# Side-chain replacements in a minibinder against a mycobacterial DUF3060 protein

The surface covered by the binder lay near the N-terminus of a DUF3060 domain-containing protein from Mycobacterium. It comprised an exposed strand edge and an adjacent hydrophobic patch, bordered by polar and charged residues. All structures and binding effects described here were predicted by computation, not measured.

Target sequence: MKLDGDNNTYTITGHCRRLEVFGSANRVTVDSADTISVFGDDNALIYHSGSPTINKTGNNNAVSQRSNAR

Starting minibinder, 94 residues: DSELRFIVRFEATITADGKEMRFRATATRRTEESAERFLERMREDIVEEARDRAERTGKPATVEIRETRTPEEFDPDGNPVTGDEEINFSFEVQ

Here is the predicted structure of the unmutated complex.
Amino acid sequence: MKLDGDNNTYTITGHCRRLEVFGSANRVTVDSADTISVFGDDNALIYHSGSPTINKTGNNNAVSQRSNAR
Amino acid sequence: DSELRFIVRFEATITADGKEMRFRATATRRTEESAERFLERMREDIVEEARDRAERTGKPATVEIRETRTPEEFDPDGNPVTGDEEINFSFEVQ
């Protein structure tokens, strides 16, 4: 799944084999993924479960696990 | 903040082999052209994901898409103009 933009909010319910985020100031939530890659600046990504391979390039990008609080 | 804005929402559901992925994207854009480009890119990315899932499972993927655009404009009297445009797509990918 490829997400390319700026100042966007993305929510994915379910599993992605590969999740790629490009751009700046995006906010992403996904249930789980095998691979998470973030390219750009000031992006924040939250995943709820699993042990994804995480790749980050650029500045001030954050990838964190957070329990689903539905 | 900004003078002219479009609140753009893209919602999609991909179902393949009894498994569902739901996707939502929300953005603010300053022109109609930029809003349309955002939606066009999202359609392309969702179709690519659906094709990947269909290829991996050997079964068709059903795609449902809902797009919503809400222009933030004001009439000559300074009152906000509200009007949503909503488009729905449903199709199958193999």

The binder's second strand paired with the target edge, with Arg22, Arg24 and Thr26 forming backbone hydrogen bonds to target Thr13, Thr11 and Thr9. The intervening side chains and the binder's first helix covered target Met1, Leu3, Tyr10 and Ile12. In each round, a script made replacements in the working design, the highest-ranked binder up to that point.

## Round 1: Phe23Trp and Phe38Tyr

With Phe23Trp and Phe38Tyr, the binder ranked far lower than the starting design. Phe23, on the pairing strand, had rested against target Met1, Leu3, Tyr10 and Ile12, and helix residue Phe38 against target Asn8. The variant could not be placed reliably. The larger indole or the added hydroxyl may have crowded the interface.

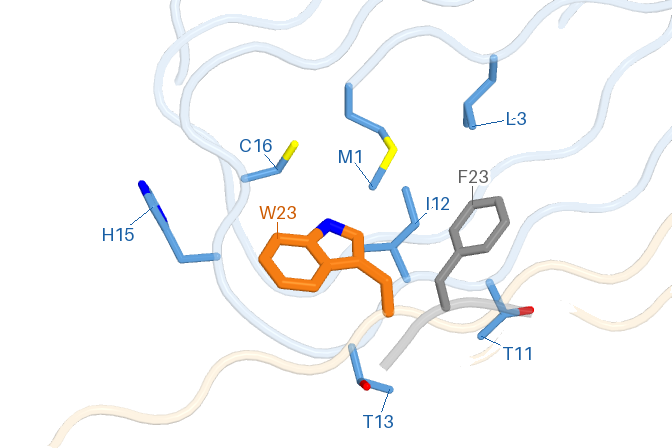
Phe23Trp, with the old side chain in gray, the new one in orange and target residues, including Met1, Leu3 and Ile12, in blue. In every panel, a dashed line is a polar contact in that particular model; the discussion ignores those that don't recur across predictions.

## Round 2: Glu20Asn, Met21Val and Arg22Asp

The strand replacements Glu20Asn, Met21Val and Arg22Asp were predicted to weaken binding greatly. Position 20 lost its glancing contact with target Thr13 and Gly14, and position 21 shifted from target Ile12 to Gly14. Asp22 kept the backbone bond, and Arg24 gained packing against target Thr11. Asparagine and aspartate generally suit strands poorly, which may have contributed.

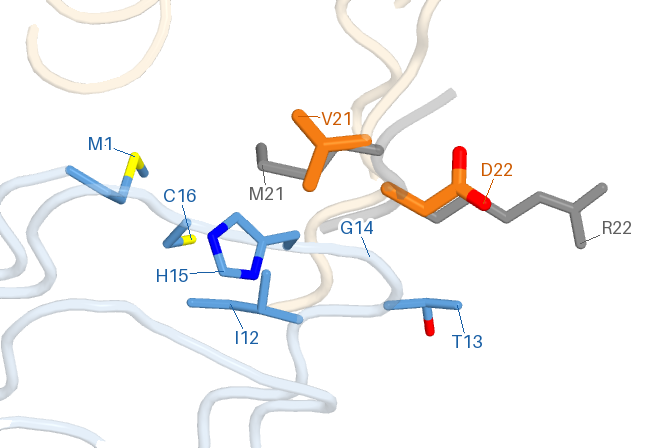
Met21Val and Arg22Asp beside target Ile12, Thr13 and Gly14.

## Round 3: Arg41His and Glu49Val

Introducing Arg41His and Glu49Val into the helix lowered the ranking sharply and left the binding mode uncertain. Arg41 had formed a salt bridge with target Asp4, while Glu49 had hydrogen-bonded to the backbone of target Met1. Histidine is shorter and mostly uncharged, and valine has no polar group, so both links were probably compromised.

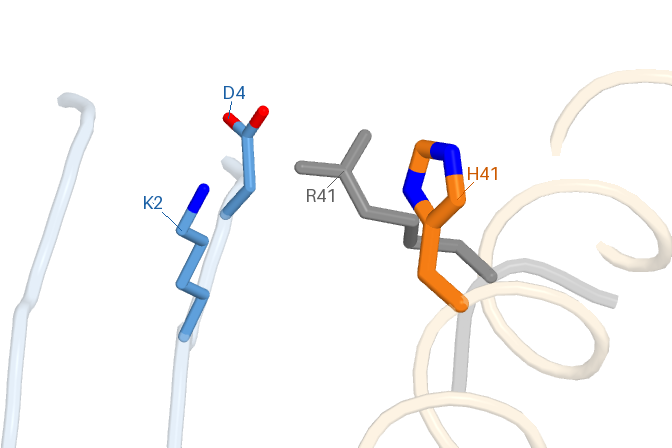
Arg41His near target Lys2 and Asp4.

## Round 4: Arg24Leu, Ile46Glu and Arg53Glu

The variant carrying Arg24Leu, Ile46Glu and Arg53Glu ranked far lower, and no dependable complex emerged. Previously, Arg24 had paired with target Thr11, while on the helix Ile46 had touched target Met1 and Arg53 had bonded to the backbone of target His15. Burying a charge at 46 or removing a hydrogen-bond donor at 53 could account for the drop.

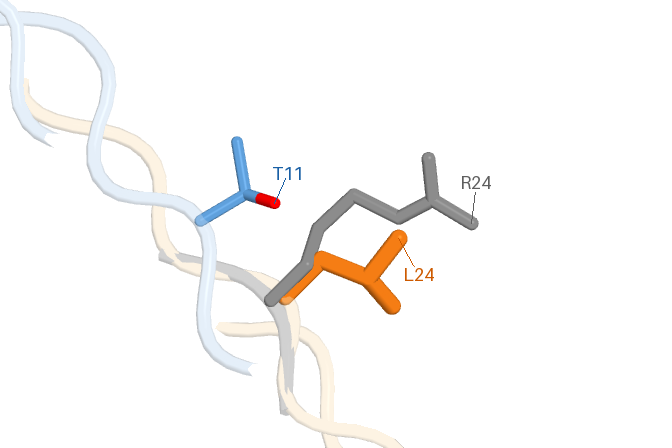
Arg24Leu beside target Thr11, with the variant superimposed on the earlier pose.

## Round 5: Phe23Tyr and Glu49Asp

Phe23Tyr with Glu49Asp was predicted to bind much more weakly. The new contacts could not be assigned with confidence. Tyrosine may have pushed a hydroxyl into the hydrophobic patch under Phe23, and the shorter aspartate may have fallen short of the backbone of target Met1.

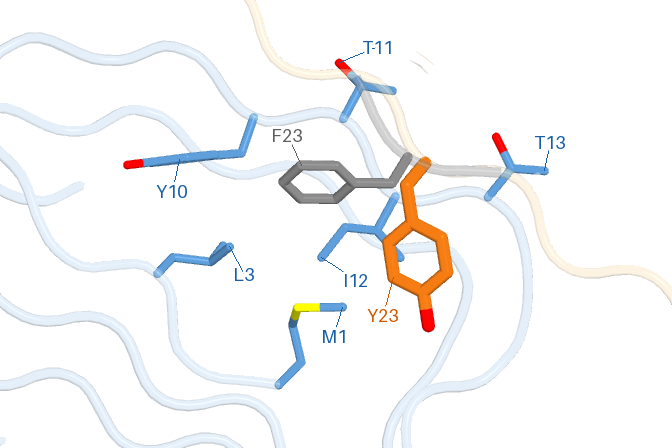
Phe23Tyr among target Met1, Leu3, Tyr10 and Ile12.

## Round 6: Phe23Leu and Arg24Lys

Phe23Leu with Arg24Lys was predicted to bind more tightly, and the variant became the working design. Leu23 gave up target Met1 but stayed against Leu3, Tyr10 and Ile12, and Lys24 preserved the backbone bond to target Thr11. On the helix, Glu48 gained a salt bridge to target Lys2. A smaller hydrophobic side chain may have let the helix settle more favorably, although the two replacements were not separated here.

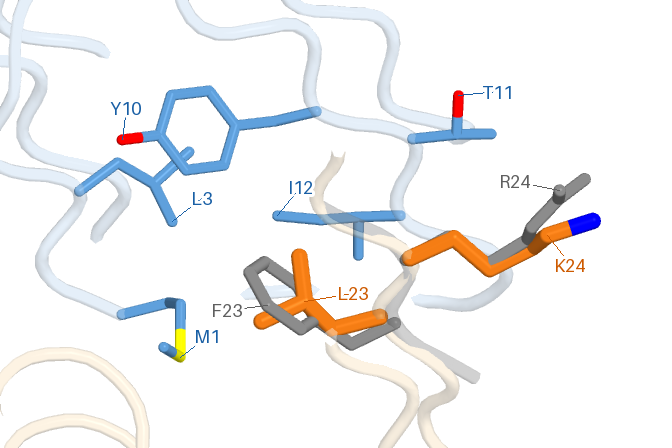
Phe23Leu and Arg24Lys with target Leu3, Tyr10, Thr11 and Ile12.

## Round 7: Ala25Ser and Phe38Met

Ala25Ser and Phe38Met left the ranking essentially unchanged and were not kept. Serine, nearly as small as alanine, still lay against target Tyr10. Met38 only grazed target Asn8, but binder Ala27 gained contact there, perhaps compensating for the lost ring.

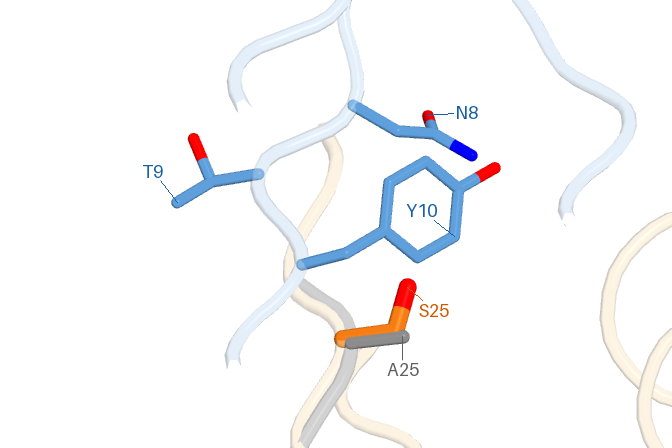
Ala25Ser next to target Asn8, Thr9 and Tyr10.

## Round 8: Arg22Asn and Arg53Met

Weaker binding was predicted for Arg22Asn and Arg53Met. Asn22 retained the backbone bond to target Thr13 but not arginine's packing against it. Methionine could not replace the hydrogen bond from Arg53 to the backbone of target His15, and the bridge between Glu48 and target Lys2 also disappeared. Any of these losses could have contributed.

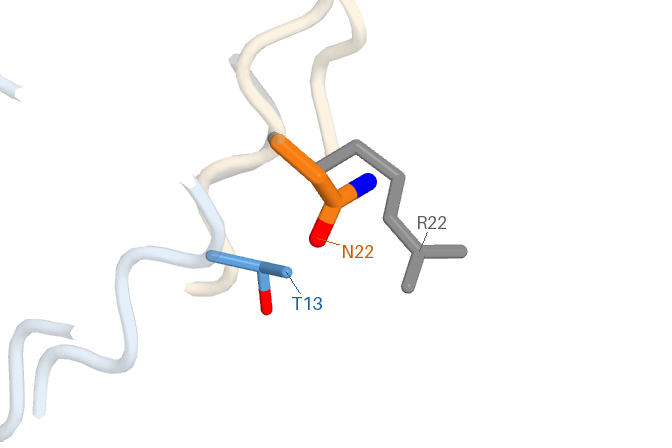
Arg22Asn opposite target Thr13.

## Round 9: Glu86Met and Glu92Ala

The Glu86Met and Glu92Ala variant ranked about level with the working design, which was retained. Both positions lay on the fourth strand and had no persistent contact with the target before or after, consistent with the lack of effect.

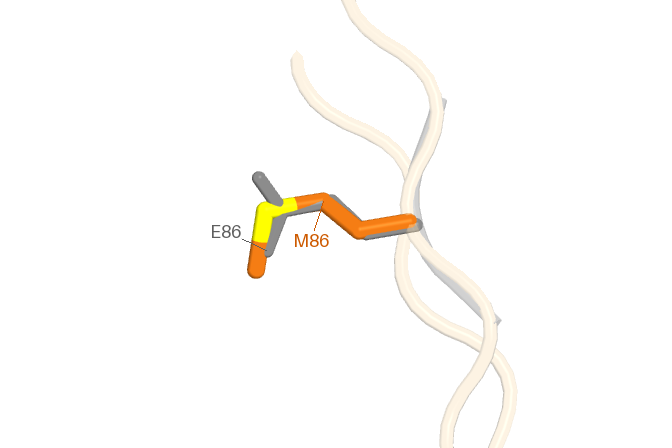
Glu86Met, with no target residue near enough to be drawn.

## Round 10: Glu48Ile, Glu49Lys and Arg56Lys

Together, Glu48Ile, Glu49Lys and Arg56Lys ranked far lower and gave no well-defined complex. The original helix residues had contacted target Lys2, Met1 and Arg17, respectively. Removing one negative charge and reversing another probably made the helix a poor match for the target's positively charged N-terminal end.

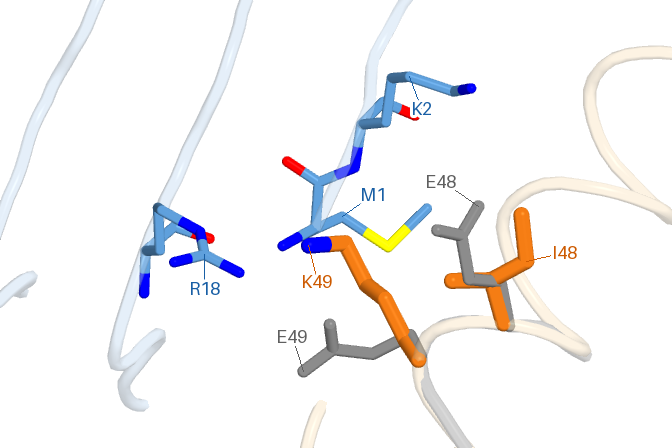
Glu49Lys and Glu48Ile near target Met1, Lys2 and Arg18, overlaid on the earlier pose.

## Round 11: Leu23Arg, Glu49Ala and Asp52Ser

Predicted binding fell steeply with Leu23Arg, Glu49Ala and Asp52Ser, and the binder's placement became unreliable. Arginine brought a charge to where leucine had met target Leu3, Tyr10 and Ile12, and alanine lacked the group that had bonded to target Met1. Either seemed a likelier cause than the loss of Asp52, which had no stable target partner.

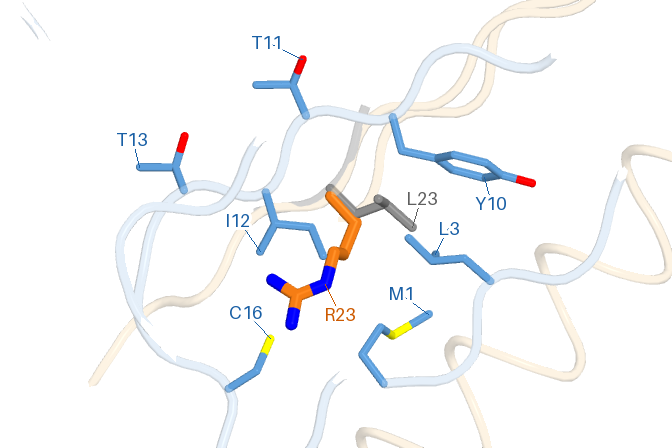
Leu23Arg among target Leu3, Tyr10 and Ile12, overlaid on the earlier pose.

## Round 12: Lys24Arg, Arg30Lys and Glu72Leu

Lys24Arg, Arg30Lys and Glu72Leu made no appreciable difference to the ranking and were not adopted. Position 24 bonded to target Thr11 through its backbone with either side chain, while strand position 30 and loop position 72 made no lasting target contact. That arginine could return at 24 suggested that Leu23 had supplied the gain in round 6.

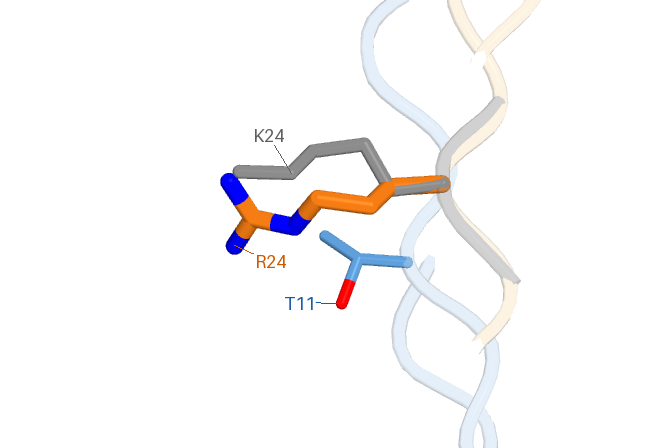
Lys24Arg opposite target Thr11.

## Round 13: Glu20Asn, Lys24Phe and Ala25Met

With Glu20Asn, Lys24Phe and Ala25Met, the binder was predicted to bind more weakly. All three strand positions kept their contacts, and Met21 reached target Cys16. However, Leu23 lost target Tyr10, and Arg29 lost its hydrogen bond to target Asn8. The bulkier Met25, also against target Tyr10, may have displaced its neighbors.

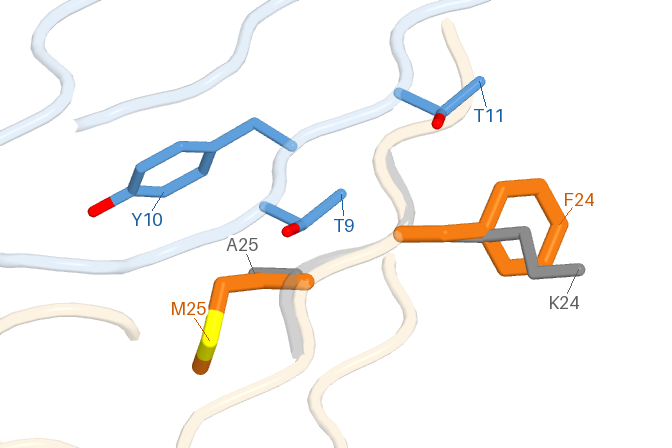
Lys24Phe and Ala25Met along target Thr9, Tyr10 and Thr11.

## Round 14: Met21Tyr, Leu23Met and Arg56Gln

Met21Tyr, Leu23Met and Arg56Gln produced a far lower ranking, with no trustworthy arrangement of the two chains. Met21 and Leu23 had both contacted target Ile12, and Arg56 had lain along target Arg17. A large ring beside a longer, flexible chain may have fitted the patch poorly.

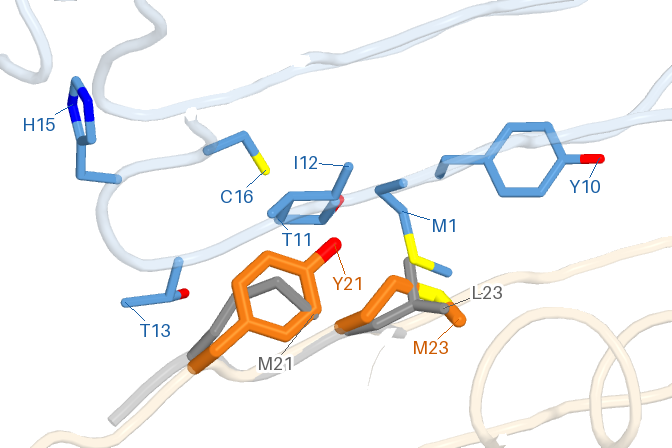
Met21Tyr and Leu23Met around target Met1, Tyr10 and Ile12.

## Round 15: Met21Val, Ala35Gly and Val81Glu

The combination of Met21Val, Ala35Gly and Val81Glu ranked higher and was carried forward. Val21 only brushed target Ile12 through His15, and neither helix position 35 nor loop position 81 engaged the target before or after. Arg30 took over from Arg29 in bonding to target Asn8. These contacts did not clearly explain the gain. Valine does favor strands, but it had also been present in round 2, so its companions evidently mattered.

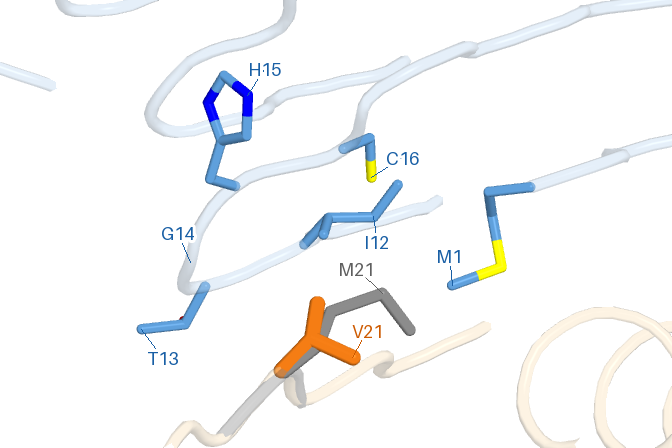
Met21Val beside target Ile12, Thr13, Gly14 and His15.

## Round 16: Arg30Lys, Met42Tyr and Arg56Phe

Arg30Lys, Met42Tyr and Arg56Phe ranked lower than the new working design. Where helix residue Met42 had skimmed target Tyr10, tyrosine hydrogen-bonded to it and to the backbone of target Asp4. Phe56 stayed against target Arg17, which gained a salt bridge from Asp52, and Leu23 and Arg41 added contacts too. Lys30, however, lost arginine's bonds to target Asn8 and the Asp6 backbone. That loss may have outweighed the additions; in round 12, Arg30 had no such bonds to lose.

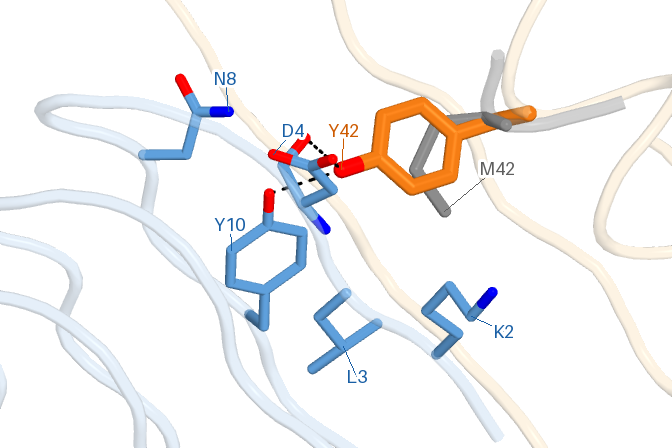
Met42Tyr with target Asp4, Asn8 and Tyr10.

## Round 17: Ala25Asp and Glu48Gln

Much weaker binding was predicted for Ala25Asp and Glu48Gln, and the interface could not be modelled confidently. Aspartate put a charge where alanine had sat against target Tyr10, probably at a cost in desolvation. Neutral glutamine could not maintain the salt bridge to target Lys2.

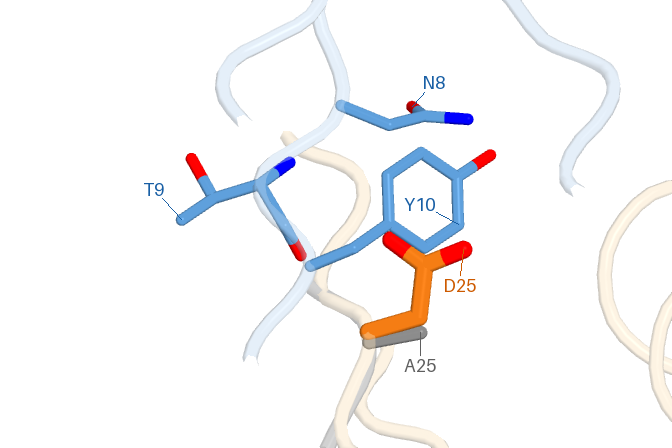
Ala25Asp near target Asn8, Thr9 and Tyr10, superimposed on the earlier pose.

## Round 18: Ala27Leu and Arg56Glu

The Ala27Leu and Arg56Glu variant ranked lower. Glu56 turned a like-charge pairing with target Arg17 into a salt bridge, and strand residue Leu27 pressed against target Asn8, which alanine had only grazed. Arg30 lost its hydrogen bond to that asparagine, possibly because leucine obstructed it.

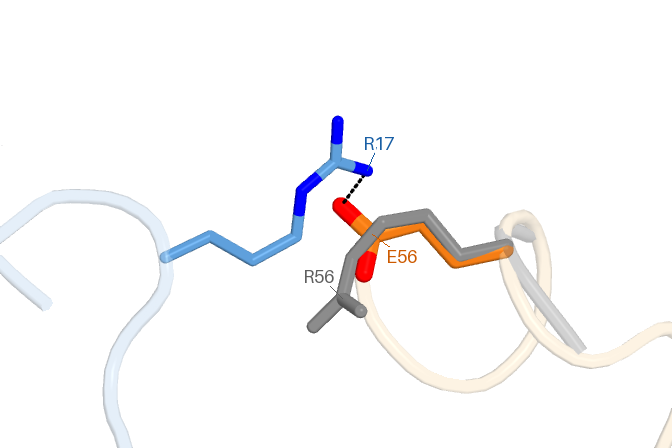
Arg56Glu facing target Arg17.

## Round 19: Phe38Val, Asp52Pro and Arg56Lys

Phe38Val, Asp52Pro and Arg56Lys placed the binder far lower in the ranking. Val38 no longer reached target Asn8, and Lys56 remained near the like charge of target Arg17 without packing against it. Arg30 lost its bond to target Asn8, while Arg29 bonded to that residue and to the backbone of target Asp6. Position 52 stayed out of contact, but proline may have distorted the helix.

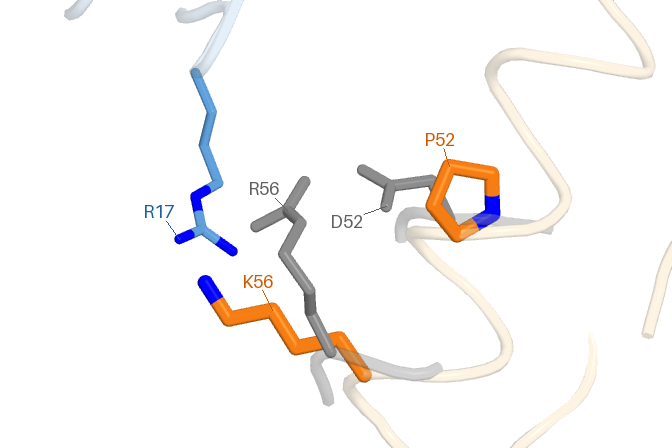
Arg56Lys and Asp52Pro with target Arg17.

## The resulting design

The best design overall came from round 15. It carried Met21Val, Phe23Leu, Arg24Lys, Ala35Gly and Val81Glu, had a confidently modelled interface, and was predicted to bind much more tightly than the starting binder.

Final sequence: DSELRFIVRFEATITADGKEVRLKATATRRTEESGERFLERMREDIVEEARDRAERTGKPATVEIRETRTPEEFDPDGNPETGDEEINFSFEVQ

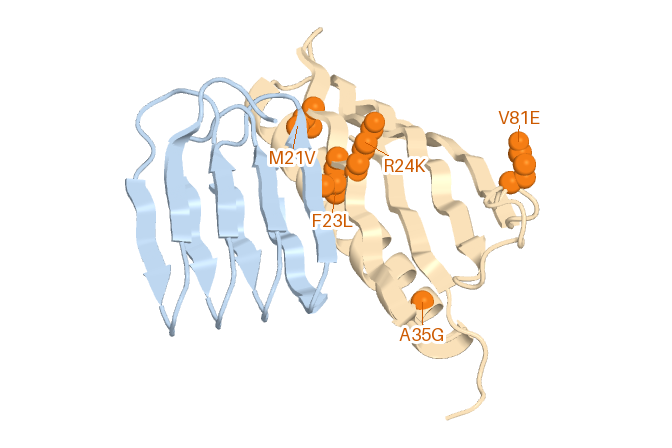
The whole final complex, with the target in pale blue, the binder in pale orange and side chains that differ from the start as orange spheres.

## What the target wants from a binder

The predictions favored a strand whose backbone at positions 22, 24 and 26 paired with target Thr13, Thr11 and Thr9. Its side chains did best when compact: valine at 21, hydrophobic leucine at 23 against target Leu3, Tyr10 and Ile12, and alanine or serine at 25. Arg30 and Phe38 held the region around target Asn8.

Along the helix, the favored design matched Arg41 to target Asp4 and Glu48 to target Lys2, covered target Met1 with Ile46, and used Glu49 and Arg53 to bond to the target backbone at Met1 and His15. Every variant that replaced Glu49 ranked far lower.

Because replacements always came in groups, individual preferences remained inferences. The predictions argued against larger aromatics or a charge at 23, bulk or a charge at 25, a charge at 46, loss of the helix's polar links to the target, and proline within the helix. They also disfavored new contacts that came at the expense of the bond between Arg30 and target Asn8.